Substitutions in a nanobody against a putative pre-16S rRNA nuclease

The target was a putative pre-16S rRNA nuclease from Candidatus Uhrbacteria bacterium.

Target sequence: MTLLGLDYGTKKIGLALAEGKLAVPLRVVRYETRRELREIIRTACDEHDARTIVVGIPRPLRGGASAQTKAAEEFVAWLRREISLPVVTEDERLTTAFAKRLMRDWKGKADDDAVAAALILQTYIERHAGRESRG

Starting nanobody, numbered sequentially: QVQLVESGGGLVQAGGSLRLSCAASGYTDGILAVGWFRQAPGKEREGVAAMFLEVGFTLYADSVKGRFTISRDKGKNTVYLQMDSLKPEDTATYYCAALVAVGDYEGEIHWGQGTQVTVSS

In silico complex, binder last:
């Protein structure tokens, strides 16, 4: 089963894939319109035979919702209307922001949003493996 | 305060191996990720490998994939970089870096002093 991980941004989107227990960064794609964004996601799903889409939701550690939280939730609602595949969310704690902080010194060699998407996806995988395997 | 000490550098012939160590001391409970970076003379510092400790996620520069392996020994607060099939272009000063949580929403990067790796042809 292939999972597609997304790190949503208003001008670009980070993509990652997992075909088992390991998430890997795929790419970052820039877009201008929602139509372009839909096609990027559909194409990635078709090319990699993705069965589920995982979207990170940035949330403050103290709870509640930020403007970024609401934008991501609106994106998920929109995506669920546009794509027939299951769309699930993963609470994207500050680890994504920390990953991007570290990647600034990685500079010029990696797509930080694709790494963030892979972290989102890996966190989802570990949470579901832990819940199912805790017997 | 987190303190990082690298060791294991040295001179090695091409095709050889080295294992770098990064020992962390002080306030280690706040470490979220540990990474290895390198800088050759006249070049910008570049990322080599990183490990995000909570989920075990690892990341490698394309130039080292399949040759280098990052690992940890939680009991000793130590992260390792196993470097195999070394090439002259791997010659650089290697730095350990730790991403440390500072409060709920911020992280700081702490750097070690570096260890020299020289790969002769």
């Amino acid at each position: 089963m292939t999972l597609l991980g997304l790190d949503y941004g208003t001008k670009k989107i980070g993509l990652a894939l997992a075909e088992g227990k390991l998430a890997v960064p795929l790419r970052v794609v820039r877009y201008e319109t929602r139509r372009e964004l839909r096609e990027i996601i559909r194409t990635a799903c078709d090319e990699h035979d993705a069965r589920t889409i995982v979207v990170g939701i940035p949330r403050p550690l103290r709870g509640g919702a930020s403007a970024q939280t609401k934008a991501a939730e609106e994106f998920v609602a929109w995506l669920r209307r546009e794509i027939s595949l299951p769309v699930v969310t993963e609470d994207e704690r500050l680890t994504t922001a920390f990953a991007k902080r570290l990647m600034r010194d990685w500079k010029g060699k990696a797509d930080d949003d694709a790494v963030a998407a892979a972290l989102i996806l890996q966190t989802y995988i570990e949470r579901h493996a832990g819940r199912e395997s805790r017997g | 305060q987190v303190q990082l000490v690298e060791s294991g550098g040295g001179l090695v012939q091409a095709g050889g191996s080295l294992r770098l160590s990064c020992a962390a001391s002080g306030y280690t409970d706040g470490i979220l990720a540990v990474g290895w970076f390198r800088q050759a003379p006249g070049k910008e510092r570049e990322g080599v490998a990183a490990m995000f400790l909570e989920v075990g996620f690892t990341l490698y520069a394309d130039s080292v994939k399949g040759r280098f392996t990052i690992s940890r020994d939680k009991g000793k607060n130590t992260v390792y970089l196993q470097m195999d099939s070394l090439k002259p272009e791997d010659t650089a000063t290697y730095y350990c870096a730790a991403l440390v949580a500072v409060g709920d929403y911020e992280g700081e990067i702490h750097w070690g002093q570096g260890t020299q790796v020289t790969v002769s042809s």

All structures and binding effects described here were predicted computationally, not measured in a laboratory.

The first candidate put histidine in place of the binder's Phe57, in CDR2, and serine in place of Glu106, in CDR3. Phe57 had rested on target Ala118, Leu119 and Gln122, while Glu106 grazed target Phe98. The pair greatly weakened predicted binding relative to the starting design, the initial reference. No reliable pose emerged; histidine may have been too polar for that largely nonpolar helical surface.

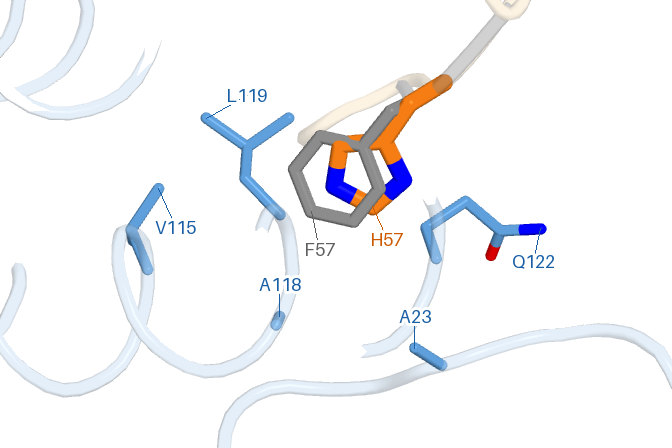
Histidine (orange) in place of Phe57 (gray), overlaid on the reference pose by target Ala118, Leu119 and Gln122 (blue). Throughout, dashed lines are the polar contacts of just the one model drawn; the discussion ignores those that don't recur across predictions.

Next came leucine in place of Phe52 and alanine in place of Leu59, both in CDR2. Phe52 had contacted target Ala99, Leu102 and Leu119, and Leu59 target Met103, Trp106 and Val115. When these entered the reference, predicted binding declined sharply. The nanobody could not be placed confidently, plausibly because both smaller side chains left hydrophobic surface uncovered.

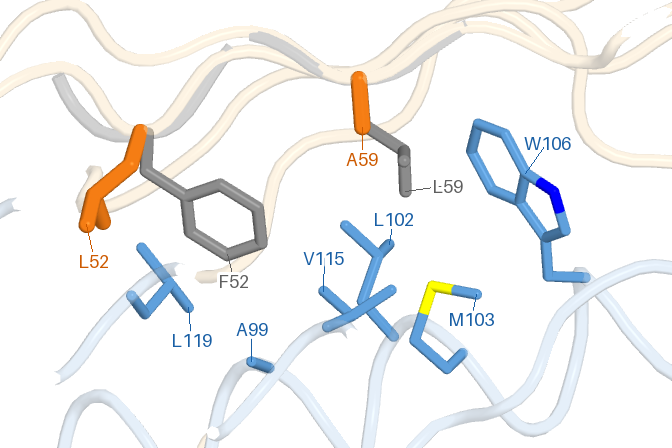
Leu52 and Ala59 overlaid on the reference pose, near target Leu102, Trp106 and Leu119.

Another candidate had aspartate in place of Leu32, the CDR1 residue against target Phe98, and threonine in place of Phe57, beside target Leu119. Its computed binding strength shrank greatly, and its pose was uncertain. A charge against a phenyl ring and a short polar group against leucine would both be poor matches.

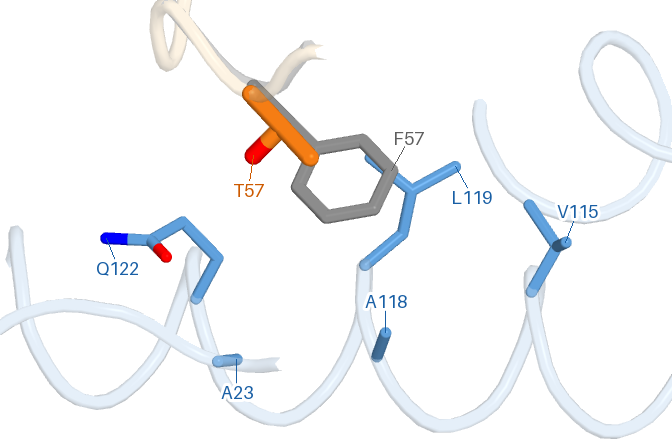
Thr57 overlaid on the reference pose, near target Ala118, Leu119 and Gln122.

Isoleucine in place of Phe52, by target Leu102 and Leu119, was paired with valine in place of Asp104, a CDR3 residue touching target Leu61. These substitutions weakened predicted binding. With no dependable pose, I could only suspect that isoleucine covered less than the ring had.

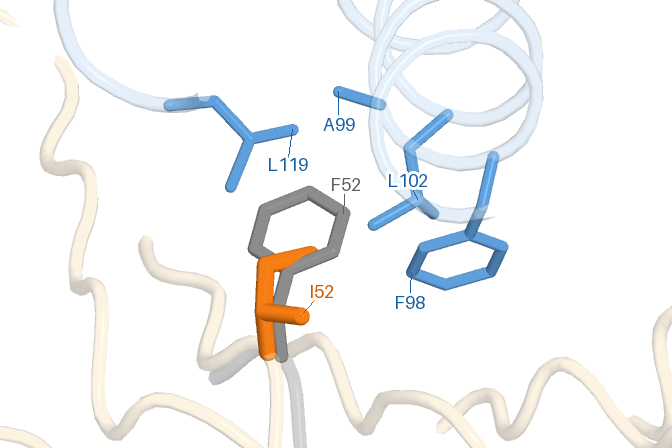
Isoleucine in place of Phe52, with target Ala99, Leu102 and Leu119.

Then came arginine in place of Phe57 and lysine in place of Glu106, which had met target Leu119 and Phe98, respectively. With these introduced, modelled binding fell steeply and no convincing pose remained. Arginine probably brought charge where a hydrophobic face was needed.

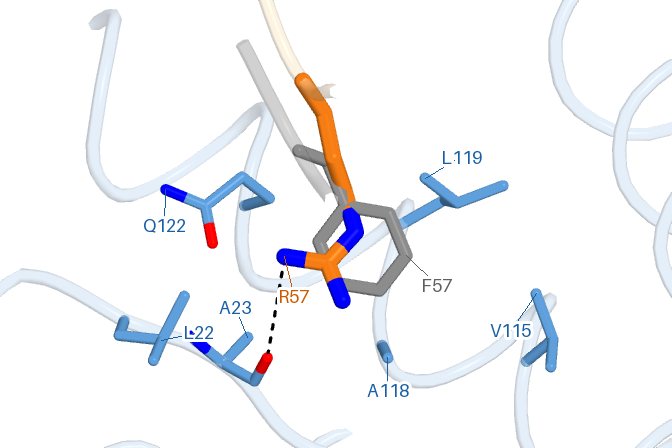
Arginine in place of Phe57, with target Ala118, Leu119 and Gln122.

One candidate combined serine in place of Asp29, valine in place of Phe57 and valine in place of Ile109. Asp29 had no regular partner, Phe57 covered target Leu119 and its neighbours, and CDR3's Ile109 touched target Arg101 and Leu102. Predicted binding strength dropped greatly, and the pose was unresolved. Both valines were nonpolar but smaller than their predecessors, hinting that size also mattered.

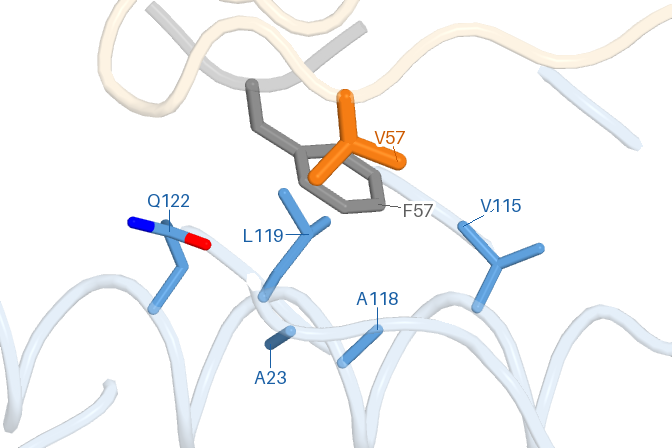
Valine in place of Phe57, with target Val115, Ala118 and Leu119.

The next had tyrosine in place of Leu32, tryptophan in place of Phe52 and threonine in place of Tyr105. The old residues had touched, in turn, target Phe98, the Ala99/Leu102/Leu119 patch and Pro60. Together the substitutions strengthened predicted binding, and this candidate became the reference. Tyr32 and Trp52 kept the same partners, while Thr105 only brushed target Pro60 and Ala97. The larger aromatics may have filled the interface better, though no substitution could be credited alone.

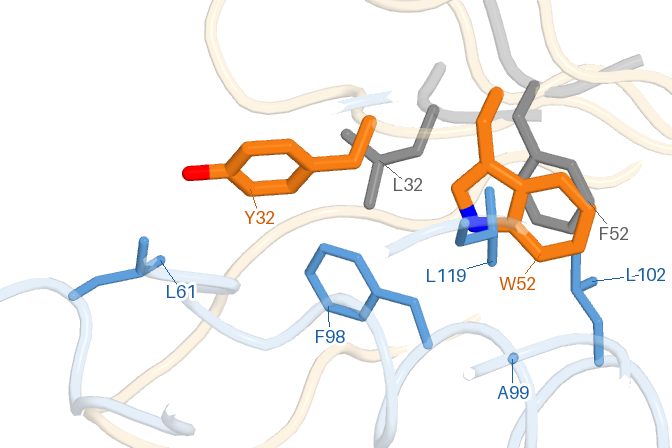
Trp52 and Tyr32, with target Phe98, Ala99, Leu102 and Leu119.

Histidine in place of Phe57, over target Leu119, returned alongside glutamine in place of Gly107, a CDR3 residue lightly touching target Phe98 and Arg101. On adding these to the new reference, computed binding declined sharply. No trustworthy pose formed, consistent with histidine being a poor substitute in either background.

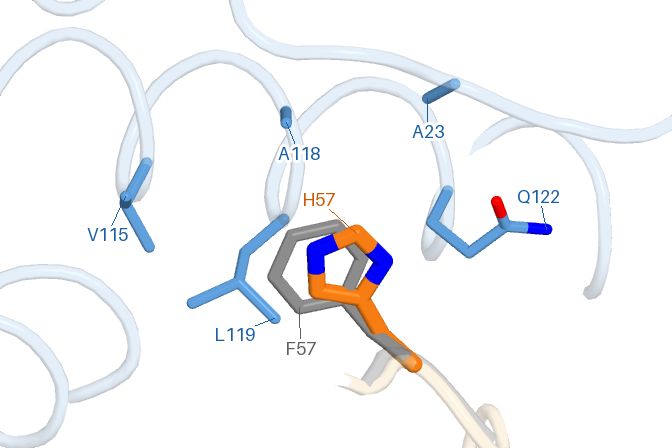
His57 overlaid on the reference pose, near target Ala118, Leu119 and Gln122.

Tryptophan in place of Phe57, on the same target helix, came with valine in place of Leu99, a CDR3 residue against target Phe98 and Arg101. For this candidate predicted binding strength grew, and it became the reference. Trp57 kept the old contacts, reached target Pro25 and Val115, and hydrogen-bonded to the backbone of target Ala23. Val99 added target Leu102. The indole probably suited its site by offering both a broad nonpolar face and an NH donor, although Val99 may have contributed.

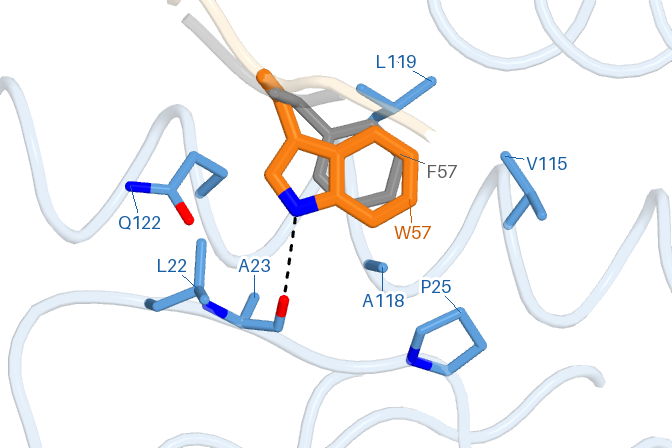
Tryptophan in place of Phe57, with target Ala23, Pro25, Val115 and Leu119.

Valine in place of Glu106 and valine in place of Gly107 followed. In this reference, Glu106 formed a salt bridge with target Arg104, and Gly107 grazed target Arg101. The pair strengthened modelled binding and was carried forward into a new reference. Val106 had no consistent partner, but Val107 settled against target Ala97, Phe98 and Arg101. That added packing apparently outweighed the lost salt bridge.

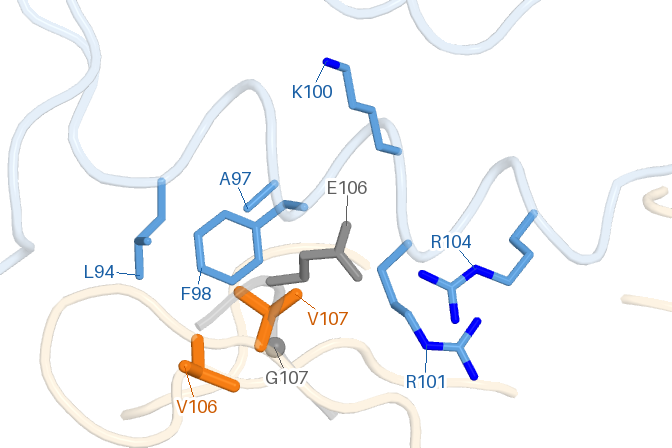
Val107 and Val106, with target Ala97, Phe98, Arg101 and Arg104.

Tryptophan in place of Tyr32, against target Phe98, was combined with arginine in place of Glu54, a CDR2 residue with no lasting contact. When they were introduced, predicted binding declined greatly. Trp32 retained Phe98 and gained target Leu94, while Arg54 found no steady partner. The contacts did not explain the loss.

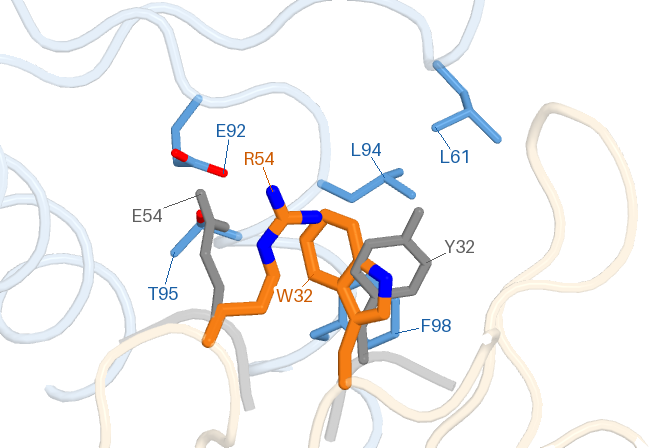
Trp32 and Arg54, with target Leu94 and Phe98.

Another candidate carried leucine in place of Trp52, tyrosine in place of Val55 and threonine in place of Val107. Trp52 had covered target Ala99, Leu102, Val115 and Leu119; Val55, target Gln122, Thr123 and Glu126; and Val107, target Ala97, Phe98 and Arg101. Computed binding strength shrank markedly. Leu52 gained target Thr95 but lost Leu102 and Val115, Tyr55 kept only Thr123 while hydrogen-bonding to target Arg127, and Thr107 lost Ala97. The unchanged Trp57 also lost its hydrogen bond and its hold on target Pro25 and Val115, suggesting that CDR2 had shifted.

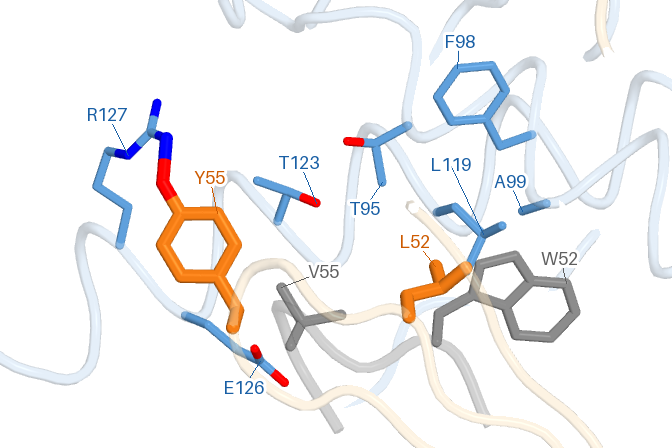
Leu52 and Tyr55, with target Thr95, Ala99, Leu119, Thr123 and Arg127.

Leucine in place of Tyr32 and leucine in place of Val99, both by target Phe98, restored starting residues and accompanied glutamate in place of Asp104, now against target Arg62. The trio greatly weakened predicted binding, leaving no credible pose. Both leucines had been tolerated earlier, so the altered background or the longer acid might have been responsible.

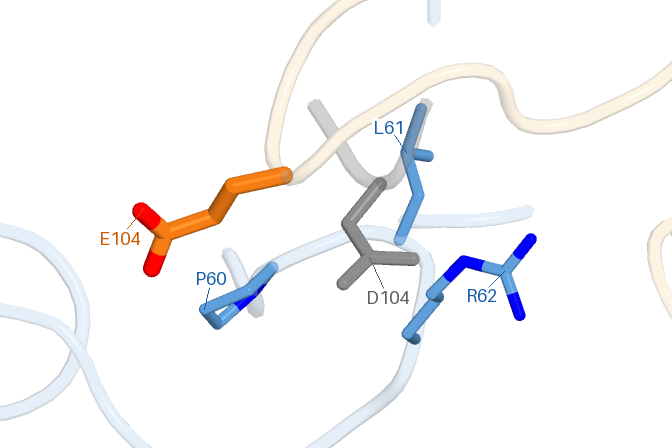
Glutamate in place of Asp104, with target Pro60, Leu61 and Arg62.

Leucine in place of Ala50, in CDR2 against target Trp106, came with arginine in place of Glu108, which lacked a stable contact. With these in the reference, modelled binding declined. Leu50 added target Leu102 and Arg108 remained unengaged, but the binder's Phe37 lost target Trp106 and its Ala101 lost target Phe98. The bulkier leucine may have pushed the surfaces apart.

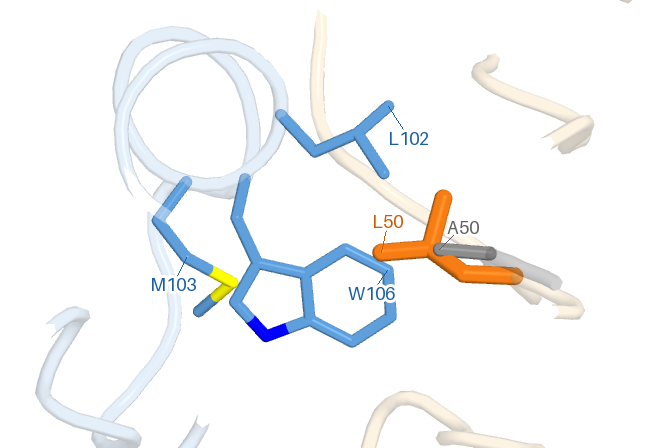
Leucine in place of Ala50, with target Leu102, Met103 and Trp106.

Histidine in place of Trp57, which spanned target Ala23, Pro25 and the Leu119 helix, was paired with phenylalanine in place of Val107, by target Ala97, Phe98 and Arg101. Predicted binding strength fell steeply, with no secure pose. Histidine probably could not cover the indole's footprint, and phenylalanine may have crowded its site.

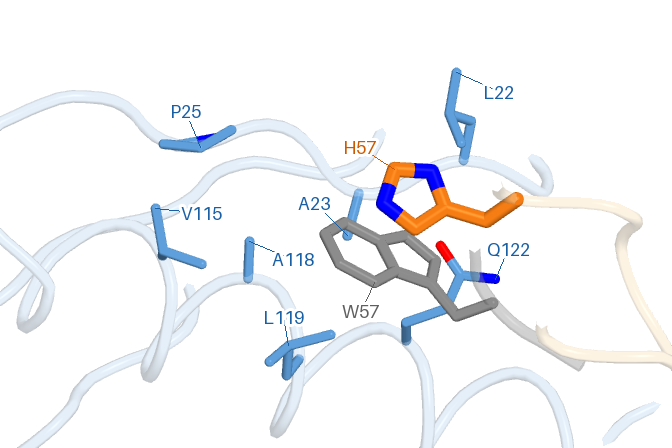
Histidine in place of Trp57, with target Ala23, Pro25, Val115 and Leu119.

The best design was therefore the one carrying Tyr32, Trp52, Trp57, Val99, Thr105, Val106 and Val107. It was predicted to bind far better than the start, with moderate confidence in its interface.

Final sequence: QVQLVESGGGLVQAGGSLRLSCAASGYTDGIYAVGWFRQAPGKEREGVAAMWLEVGWTLYADSVKGRFTISRDKGKNTVYLQMDSLKPEDTATYYCAAVVAVGDTVVEIHWGQGTQVTVSS

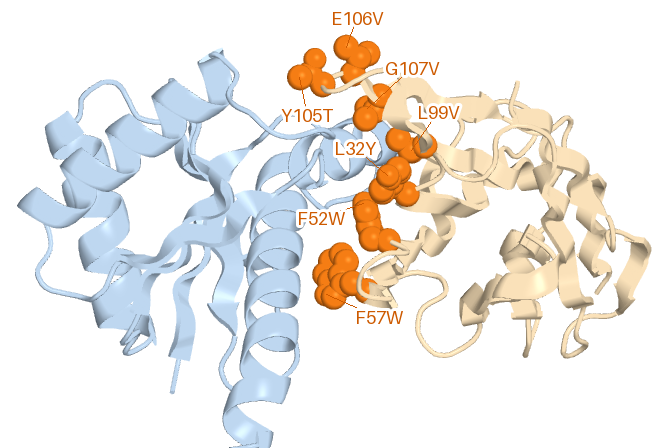
The final complex, with the target pale blue, the binder pale orange and side chains differing from the start as orange spheres.

The predictions favored broad hydrophobic coverage of the target's helices, though substitutions always came in groups, so individual preferences remain inferences. In the binder, they favored tryptophan at 52, over target Leu102 and Leu119, and at 57, where it also reached the target's Ala23 backbone. Around target Phe98 they favored tyrosine at 32 and compact valines at 99 and 107. Target Trp106 was best served by retaining Phe37, Leu59 and a small Ala50, with a backbone hydrogen bond from framework Gly47. They argued against smaller aliphatic residues at 52, against small, strongly polar or charged residues at 57, and against assuming that extra bulk at 32, 50, 55 or 107 would help.